Minibinder design against a UDP-sugar N-acetyltransferase

The target is UDP-4-amino-4,6-dideoxy-N-acetyl-beta-L-altrosamine N-acetyltransferase from the Terrabacteria group. The site is a helical stretch near the C-terminal end of the sequence shown.

Target sequence: MGMPKREEYRLRTLEKSDLEQLLEWRNSDRIRANMYNDQIINMDEHRKWFENHSNNESVIYKIFEFQCRPVGVVNVIQIDMRNKKCYWAFYLGDTNVPRGSGAVMEFLFLEYTFEVLQIRKLCCEVFAFNISTIKLHKKFGFTEEGCFKQHIFKNGKYEDVISMALLQDEWIINKPKIEIVCFGKS

Starting 69-residue binder: DPKLEGVSEEAAAEIRDIVASYKAAGKSRLEVLKAVLEYLTEKVYGGDLDAAVAATLRIRRPVLRILNQ

Structure prediction before any mutation:
């Protein structure tokens, strides 16, 4: 009762059949509020993105599911295999999910990134005003590496952006504690 | 001989034994770090996972240097 059940969630590979749902999420006001590029896009642009994306070895998209229903997106971008580092971004497209589902999404993604992809360093950039995302990342062991002052023009002003990162060995050490936070008893 | 800051001489000796044993067995650096965390959690910090995680993070670089010797 109360704690998320890991078996109700999964990450799966993005498929062509997901495009309509992704477009709807991507164009919503709530999702766009935290995006660098918040322009509305049409299905033709979205379909071209998907086709080009399939051939791009520097990105991976995953669909986050709750009880087999798509509810979010997690992506790895700027994959640098020489330095074994990348950036990531995510969102919950469907907020009709149990409390804690965002943390489950991050947990499953960190397992995939650090333990399957064997990435050494995972980086992200978060608007300074997105306090909840910064707090969530810090609970997972991310630390701030910098602040890009007045970096992105959004909603009539230049917003600060926080750069954060997590290393593979830090994830492995923190994971048992984080597992308790996400799911309760280990 | 890298120093393991913030752990007792007894704990440091045990950690070095863990690293040597895992190295001889061909274990990865991640497996070694997990073993050190388990040792500190159970034998040093009495199940206090927050304290054991903090300690393991603090000594992770010298532990890995010992592994690479």
């Amino acid at each position: 009762m109360g704690m998320p059940k890991r078996e109700e969630y999964r990450l799966r590979t993005l498929e062509k059949s997901d495009l309509e749902q992704l477009l709807e999420w991507r164009n919503s006001d709530r999702i766009r509020a935290n995006m660098y590029n918040d322009q509305i896009i049409n299905m033709d642009e979205h379909r071209k993105w998907f086709e080009n994306h399939s051939n791009n070895e520097s990105v991976i998209y995953k669909i986050f599911e709750f009880q087999c229903r798509p509810v979010g997106v997690v992506n790895v971008i700027q994959i640098d295999m020489r330095n074994k580092k990348c950036y990531w971004a995510f969102y919950l497209g469907d907020t009709n999910v149990p409390r804690g589902s965002g943390a489950v999404m991050e947990f499953l993604f960190l397992e995939y990134t650090f333990e399957v992809l064997q990435i050494r360093k995972l980086c992200c950039e978060v608007f300074a005003f997105n306090i909840s995302t910064i707090k969530l990342h810090k609970k997972f062991g991310f630390t701030e590496e910098g602040c890009f002052k007045q970096h992105i023009f959004k909603n009539g002003k230049y917003e600060d952006v926080i750069s954060m990162a997590l290393l593979q060995d830090e994830w492995i050490i923190n994971k048992p504690k984080i597992e308790i936070v996400c799911f309760g008893k280990s | 001989d890298p120093k393991l800051e913030g752990v007792s001489e007894e704990a440091a000796a045990e950690i070095r034994d863990i690293v040597a044993s895992y190295k001889a067995a061909g274990k990865s650096r991640l497996e070694v770090l997990k073993a050190v965390l388990e040792y500190l959690t159970e034998k040093v910090y009495g199940g206090d996972l927050d304290a054991a995680v903090a300690a393991t993070l603090r000594i992770r670089r010298p532990v890995l240097r010992i592994l690479n010797q």

Target Ile172, Ile173 and Pro176 form a nonpolar patch, bordered by Gln168, Asp169, Glu170, Asn174 and Lys177. The binder covers it with its second and third helices. All structures and binding outcomes here are computer predictions from a model's assessment of the interface, not measurements. Each trial mutates the incumbent, the best design so far, and is compared with it.

Trial 1 changes binder Val53 to Leu, and predicted affinity is much lower. The valine, on helix 3, rests against target Asn174 and Lys177, while the leucine variant cannot be placed reliably. There may be too little room for a longer side chain.

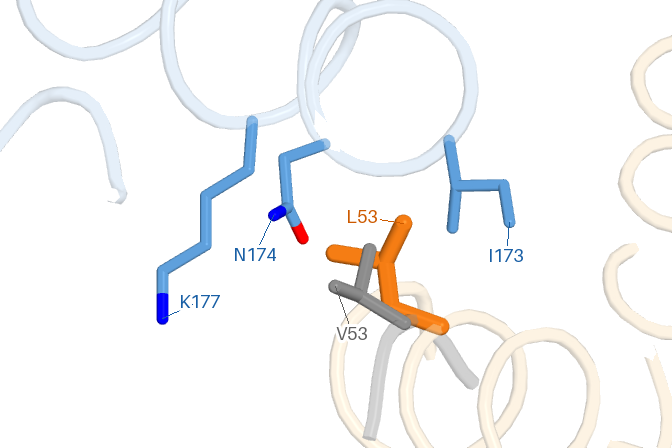
Binder Val53 to Leu, with the old side chain gray, the new one orange, and target Ile173, Asn174 and Lys177 blue. The close-ups each come from a single predicted structure, whose polar contacts are dashed; the text follows the consensus of the predictions, so the two can differ.

Trial 2 combines binder Arg29 to Ser, Leu49 to Met and Asp50 to Arg. Computed binding goes down sharply. Position 29 loses its hydrogen bond to target Gln168, and binder Arg60 loses its salt bridge to Glu170. Methionine keeps the leucine's contacts and adds target Ile180, while position 50 still only grazes Lys177. The added packing apparently cannot offset the losses, though no mutation can be singled out.

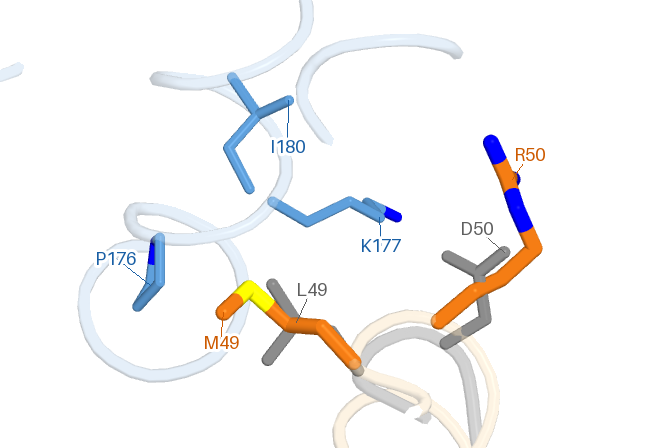
Binder Leu49 to Met and Asp50 to Arg, with target Pro176, Lys177 and Ile180.

Trial 3, binder Arg29 to Tyr, is predicted to boost binding. On helix 2, the arginine's hydrogen bond to target Gln168 gives way to both a hydrogen bond and packing with Asp169. A rigid ring tipped with a hydroxyl probably suits this polar edge by supplying both at once. This design becomes the incumbent, and Tyr29 is carried forward.

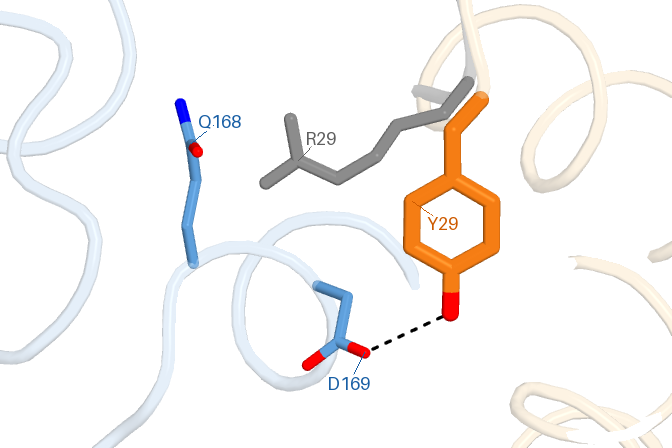
Binder Arg29 to Tyr, with target Gln168 and Asp169.

Trial 4 changes binder Tyr29 to Val, Leu33 to Phe and Leu49 to Phe, which is predicted to destabilize the complex severely. No dependable pose emerges. Valine cannot keep the hydrogen bond to target Asp169, and the rings may crowd the places where Leu33 meets target Asp169 and Ile173 and Leu49 meets Pro176 and Lys177.

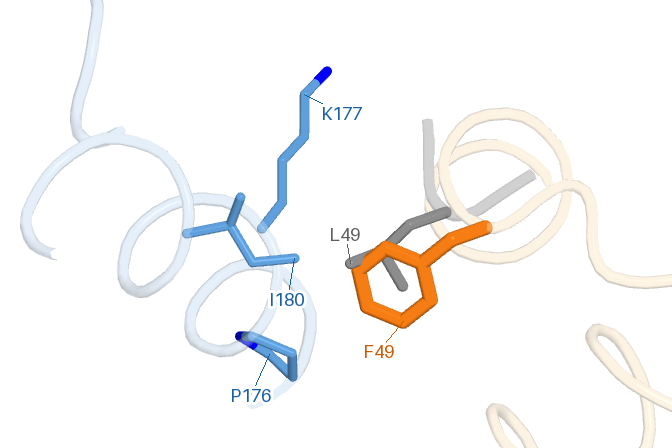
Binder Leu49 to Phe, with target Pro176, Lys177 and Ile180.

Trial 5 changes binder Glu5 to Asp, Ala51 to Lys and Leu67 to Tyr. Predicted affinity is about the same, so the incumbent stays. Position 5 lies in a loop and the others on helix 3, and none engages the target consistently before or after.

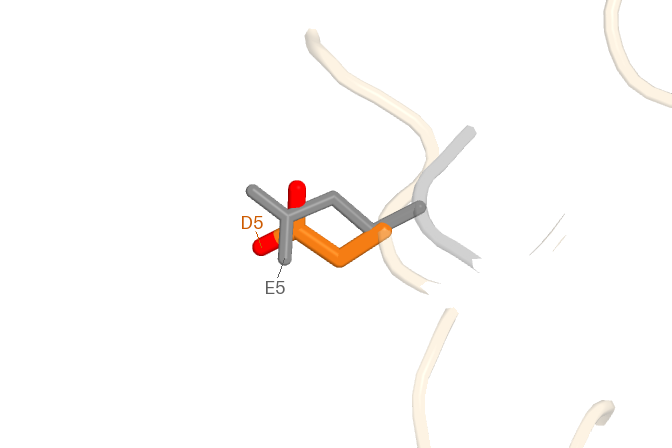
Binder Glu5 to Asp, with no target residue close enough to draw.

Trial 6 makes the binder mutation Ala51 to Lys alone, and computed binding is essentially unchanged. Neither side chain has a lasting target contact, which probably explains why the added charge is tolerated. It is not kept.

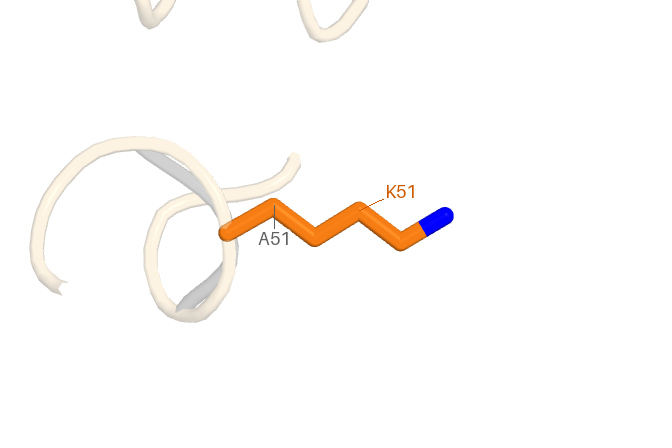
Binder Ala51 to Lys, with no target residue in drawing range.

Trial 7, binder Leu30 to Arg, is predicted to diminish binding. From helix 2, leucine lies against target Gln168, Asp169 and Ile172. Arginine retains Ile172 and forms a hydrogen bond to target Gln118, while binder Leu37 loses touch with Ile173. The new bond seems a poor exchange for the broader packing.

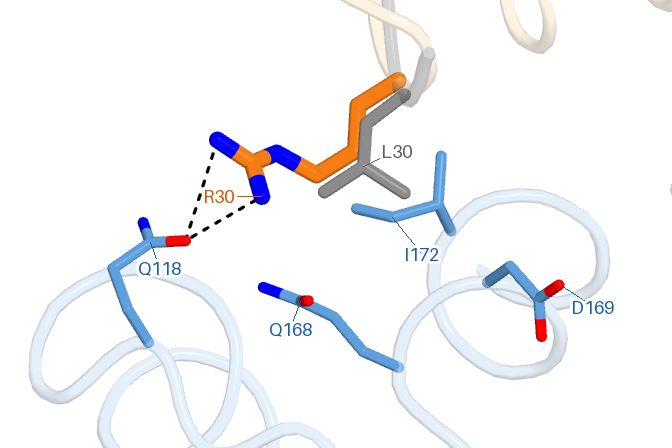
Binder Leu30 to Arg, with target Gln118, Gln168, Asp169 and Ile172.

In trial 8, binder Tyr29 to Glu, predicted affinity is far lower. Glutamate keeps none of the tyrosine's hold on target Asp169, plausibly because the two carboxylates repel. The incumbent's salt bridge between binder Asp50 and target Lys177 also disappears.

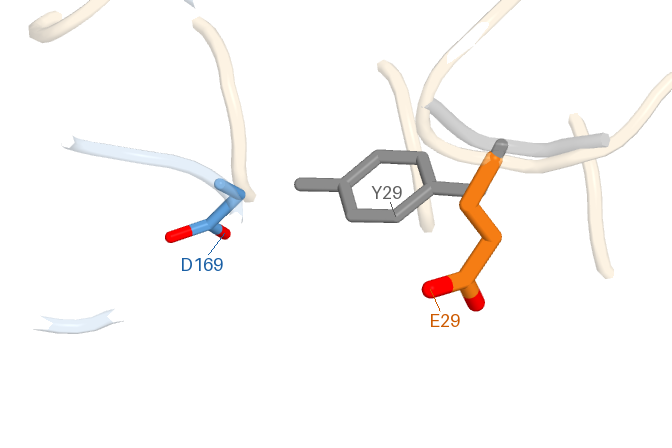
Binder Tyr29 to Glu, with target Asp169.

Trial 9 changes binder Leu49 to Gln, and computed binding goes down steeply. This helix 3 position still reaches target Lys177 but gives up Pro176, and binder Val53 parts from Asn174. A polar amide is probably a worse partner than leucine for the proline ring.

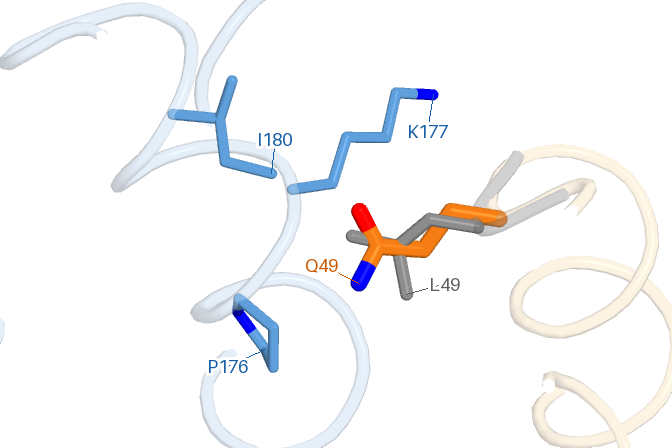
Binder Leu49 to Gln, with target Pro176, Lys177 and Ile180.

Trial 10 combines binder Tyr29 to Leu, Leu33 to His and Thr56 to Ile. The set is predicted to diminish binding greatly, and its placement on the target is uncertain. It removes the hydroxyl facing target Asp169 and alters the residues at 33 and 56 that lay against Ile173, making one more polar and the other larger. Their separate effects are unknown.

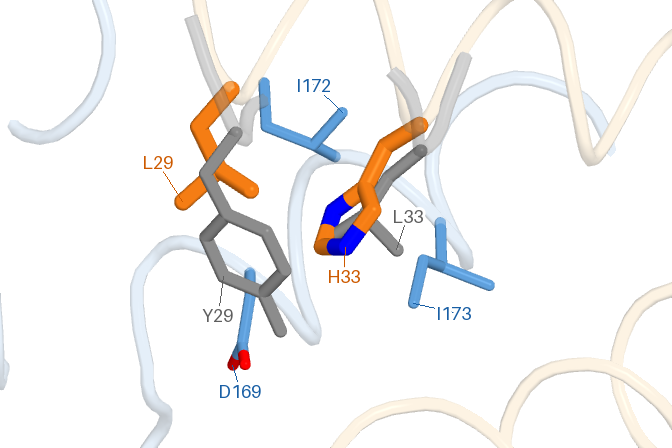
Binder Leu33 to His and Tyr29 to Leu, overlaid on the earlier pose, with target Asp169, Ile172 and Ile173.

Trial 11, binder Val53 to Tyr, is predicted to destabilize the complex markedly. Tyrosine meets target Ile173 and Asn174, as valine does in the incumbent, but binder Arg60 comes away from Ile173. Together with the leucine result, this suggests that extra bulk at 53 disturbs the surrounding fit.

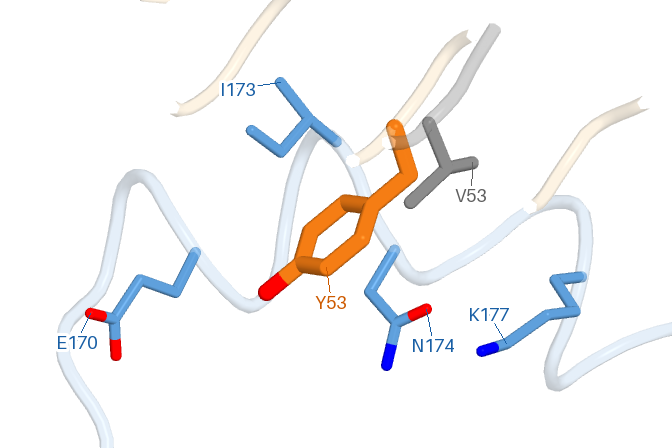
Binder Val53 to Tyr, with target Glu170, Ile173, Asn174 and Lys177.

Trial 12 changes binder Leu49 to Asp, Val53 to Tyr and Thr56 to Ile. Predicted affinity is much lower, and the model settles on no trustworthy arrangement. Tyr53 was already costly alone, and a charge in place of the leucine beside target Pro176 may add to the harm.

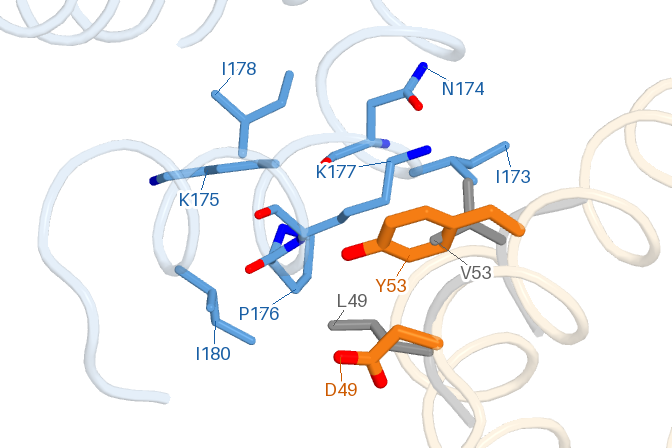
Binder Val53 to Tyr and Leu49 to Asp, overlaid on the earlier pose, with target residues including Ile173, Asn174, Pro176 and Lys177.

With trial 13, binder Lys34 to Asp, computed binding goes down a long way. The lysine, on helix 2, leans on target Ile172, presumably through its hydrocarbon stem. Short, negative aspartate is unlikely to supply that surface, although the variant's pose is too uncertain to confirm this.

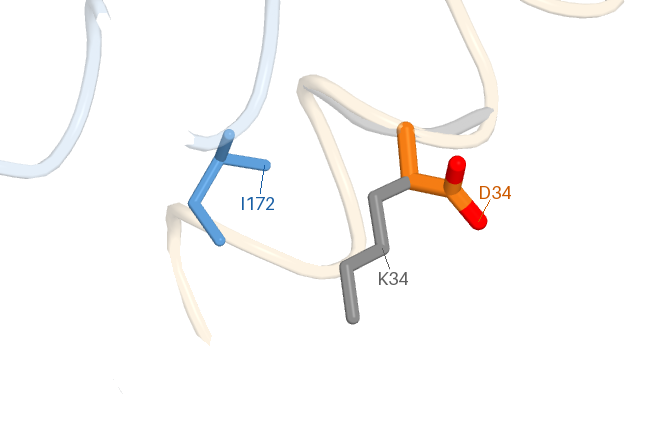
Binder Lys34 to Asp, overlaid on the earlier pose, with target Ile172.

Trial 14 changes binder Leu33 to Gln, and predicted affinity is lower. This helix 2 residue stays against target Ile173 but loses Asp169, and the salt bridge from binder Asp50 to Lys177 breaks. Glutamine seems to fill the nonpolar leucine's role only partly.

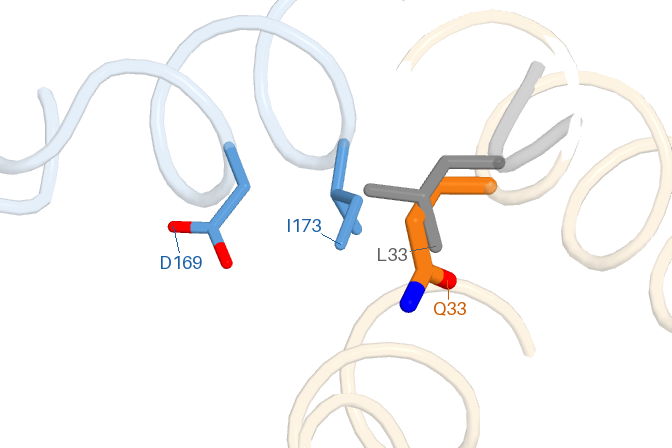
Binder Leu33 to Gln, with target Asp169 and Ile173.

Trial 15 combines binder Leu30 to Ile, Leu33 to Lys and Arg61 to Leu, and is predicted to destabilize the complex greatly. No clear binding mode remains. Arg61 only brushed target Leu167, whereas the leucines covered Ile172 and Ile173, so altered branching at 30 or a buried charge at 33 is the likelier cause. Neither is isolated here.

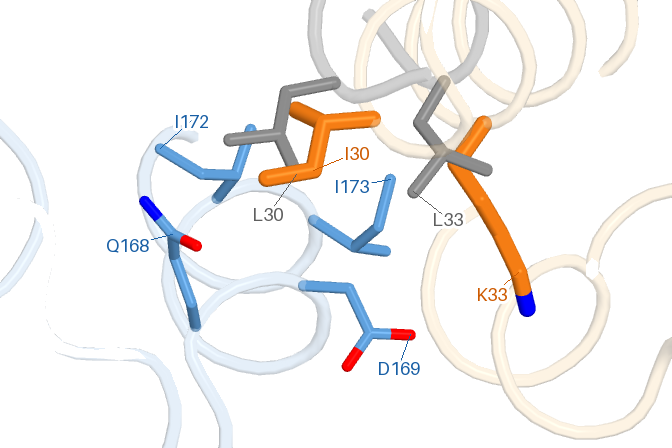
Binder Leu30 to Ile and Leu33 to Lys, with target Gln168, Asp169, Ile172 and Ile173.

Trial 16 changes binder Leu49 to Phe alone. Computed binding goes down heavily. The ring preserves contact with target Pro176 and Lys177, but binder Leu37, Val53 and Arg60 separate from target Pro176, Asn174 and Ile173, respectively. The larger side chain may wedge the interface apart.

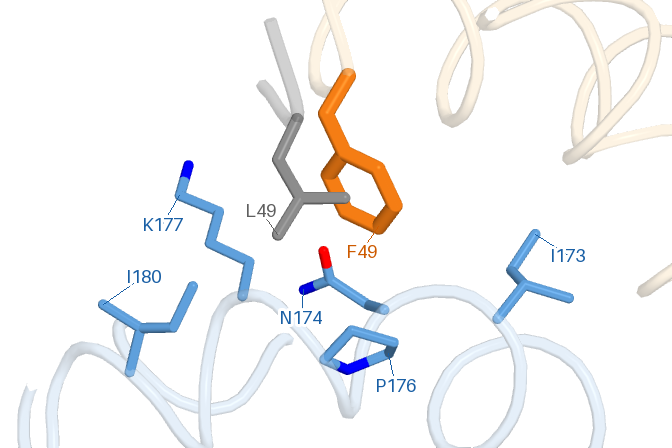
Binder Leu49 to Phe, with target Ile173, Asn174, Pro176, Lys177 and Ile180.

Trial 17 combines binder Asp17 to Arg, Glu38 to Lys and Pro62 to Ala, and is predicted to stabilize the complex. These positions, on helices 1, 2 and 3 respectively, have no persistent target contact before or after, so contacts do not explain the gain. Replacing proline may steady helix 3, and the more positive charge may complement the site's acidic residues, but no single mutation can be credited. All three are kept.

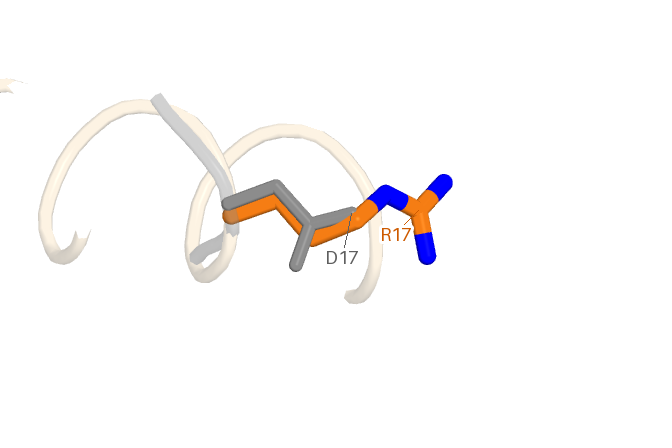
Binder Asp17 to Arg, with no target residue near enough to draw.

The best design overall carries Arg29 to Tyr together with Asp17 to Arg, Glu38 to Lys and Pro62 to Ala. Its predicted affinity is much higher than that of the start, and its interface is modelled with confidence.

Final sequence: DPKLEGVSEEAAAEIRRIVASYKAAGKSYLEVLKAVLKYLTEKVYGGDLDAAVAATLRIRRAVLRILNQ

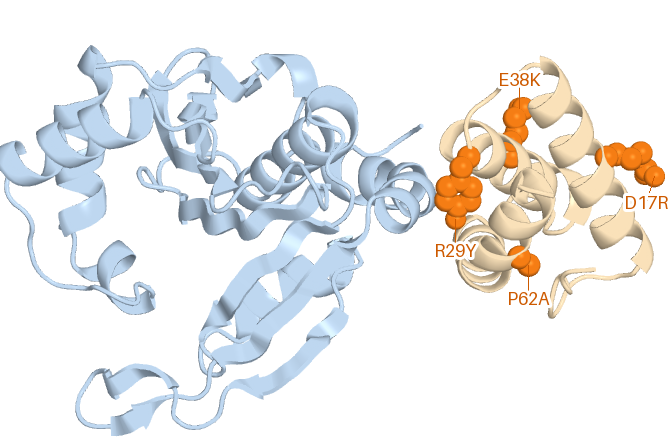
The final complex, with the target pale blue, the binder pale orange and side chains that differ from the start as orange spheres.

Against this target, the predictions favor a closely fitted, mostly aliphatic surface over Ile172, Ile173 and Pro176. The binder supplies it with Leu30, Leu33 and Leu49, a small Val53 and the long side chain of Lys34. Binder Leu37, Thr56 and Leu57 complete the cover of Ile173, though none was varied alone. At the rim, the favored design has Tyr29 hydrogen bonding to target Asp169, Asp50 pairing with target Lys177, and Arg60 pairing with target Asp169 and Glu170.

The predictions disfavor extra bulk at binder positions 49 and 53, polar or charged replacements for the leucines at 30, 33 and 49, and acidic residues at 29 or 34. A mutation can keep its own contacts and still cost its neighbors theirs, so the whole interface needs checking. With that surface preserved, mutations away from the site can still raise predicted affinity.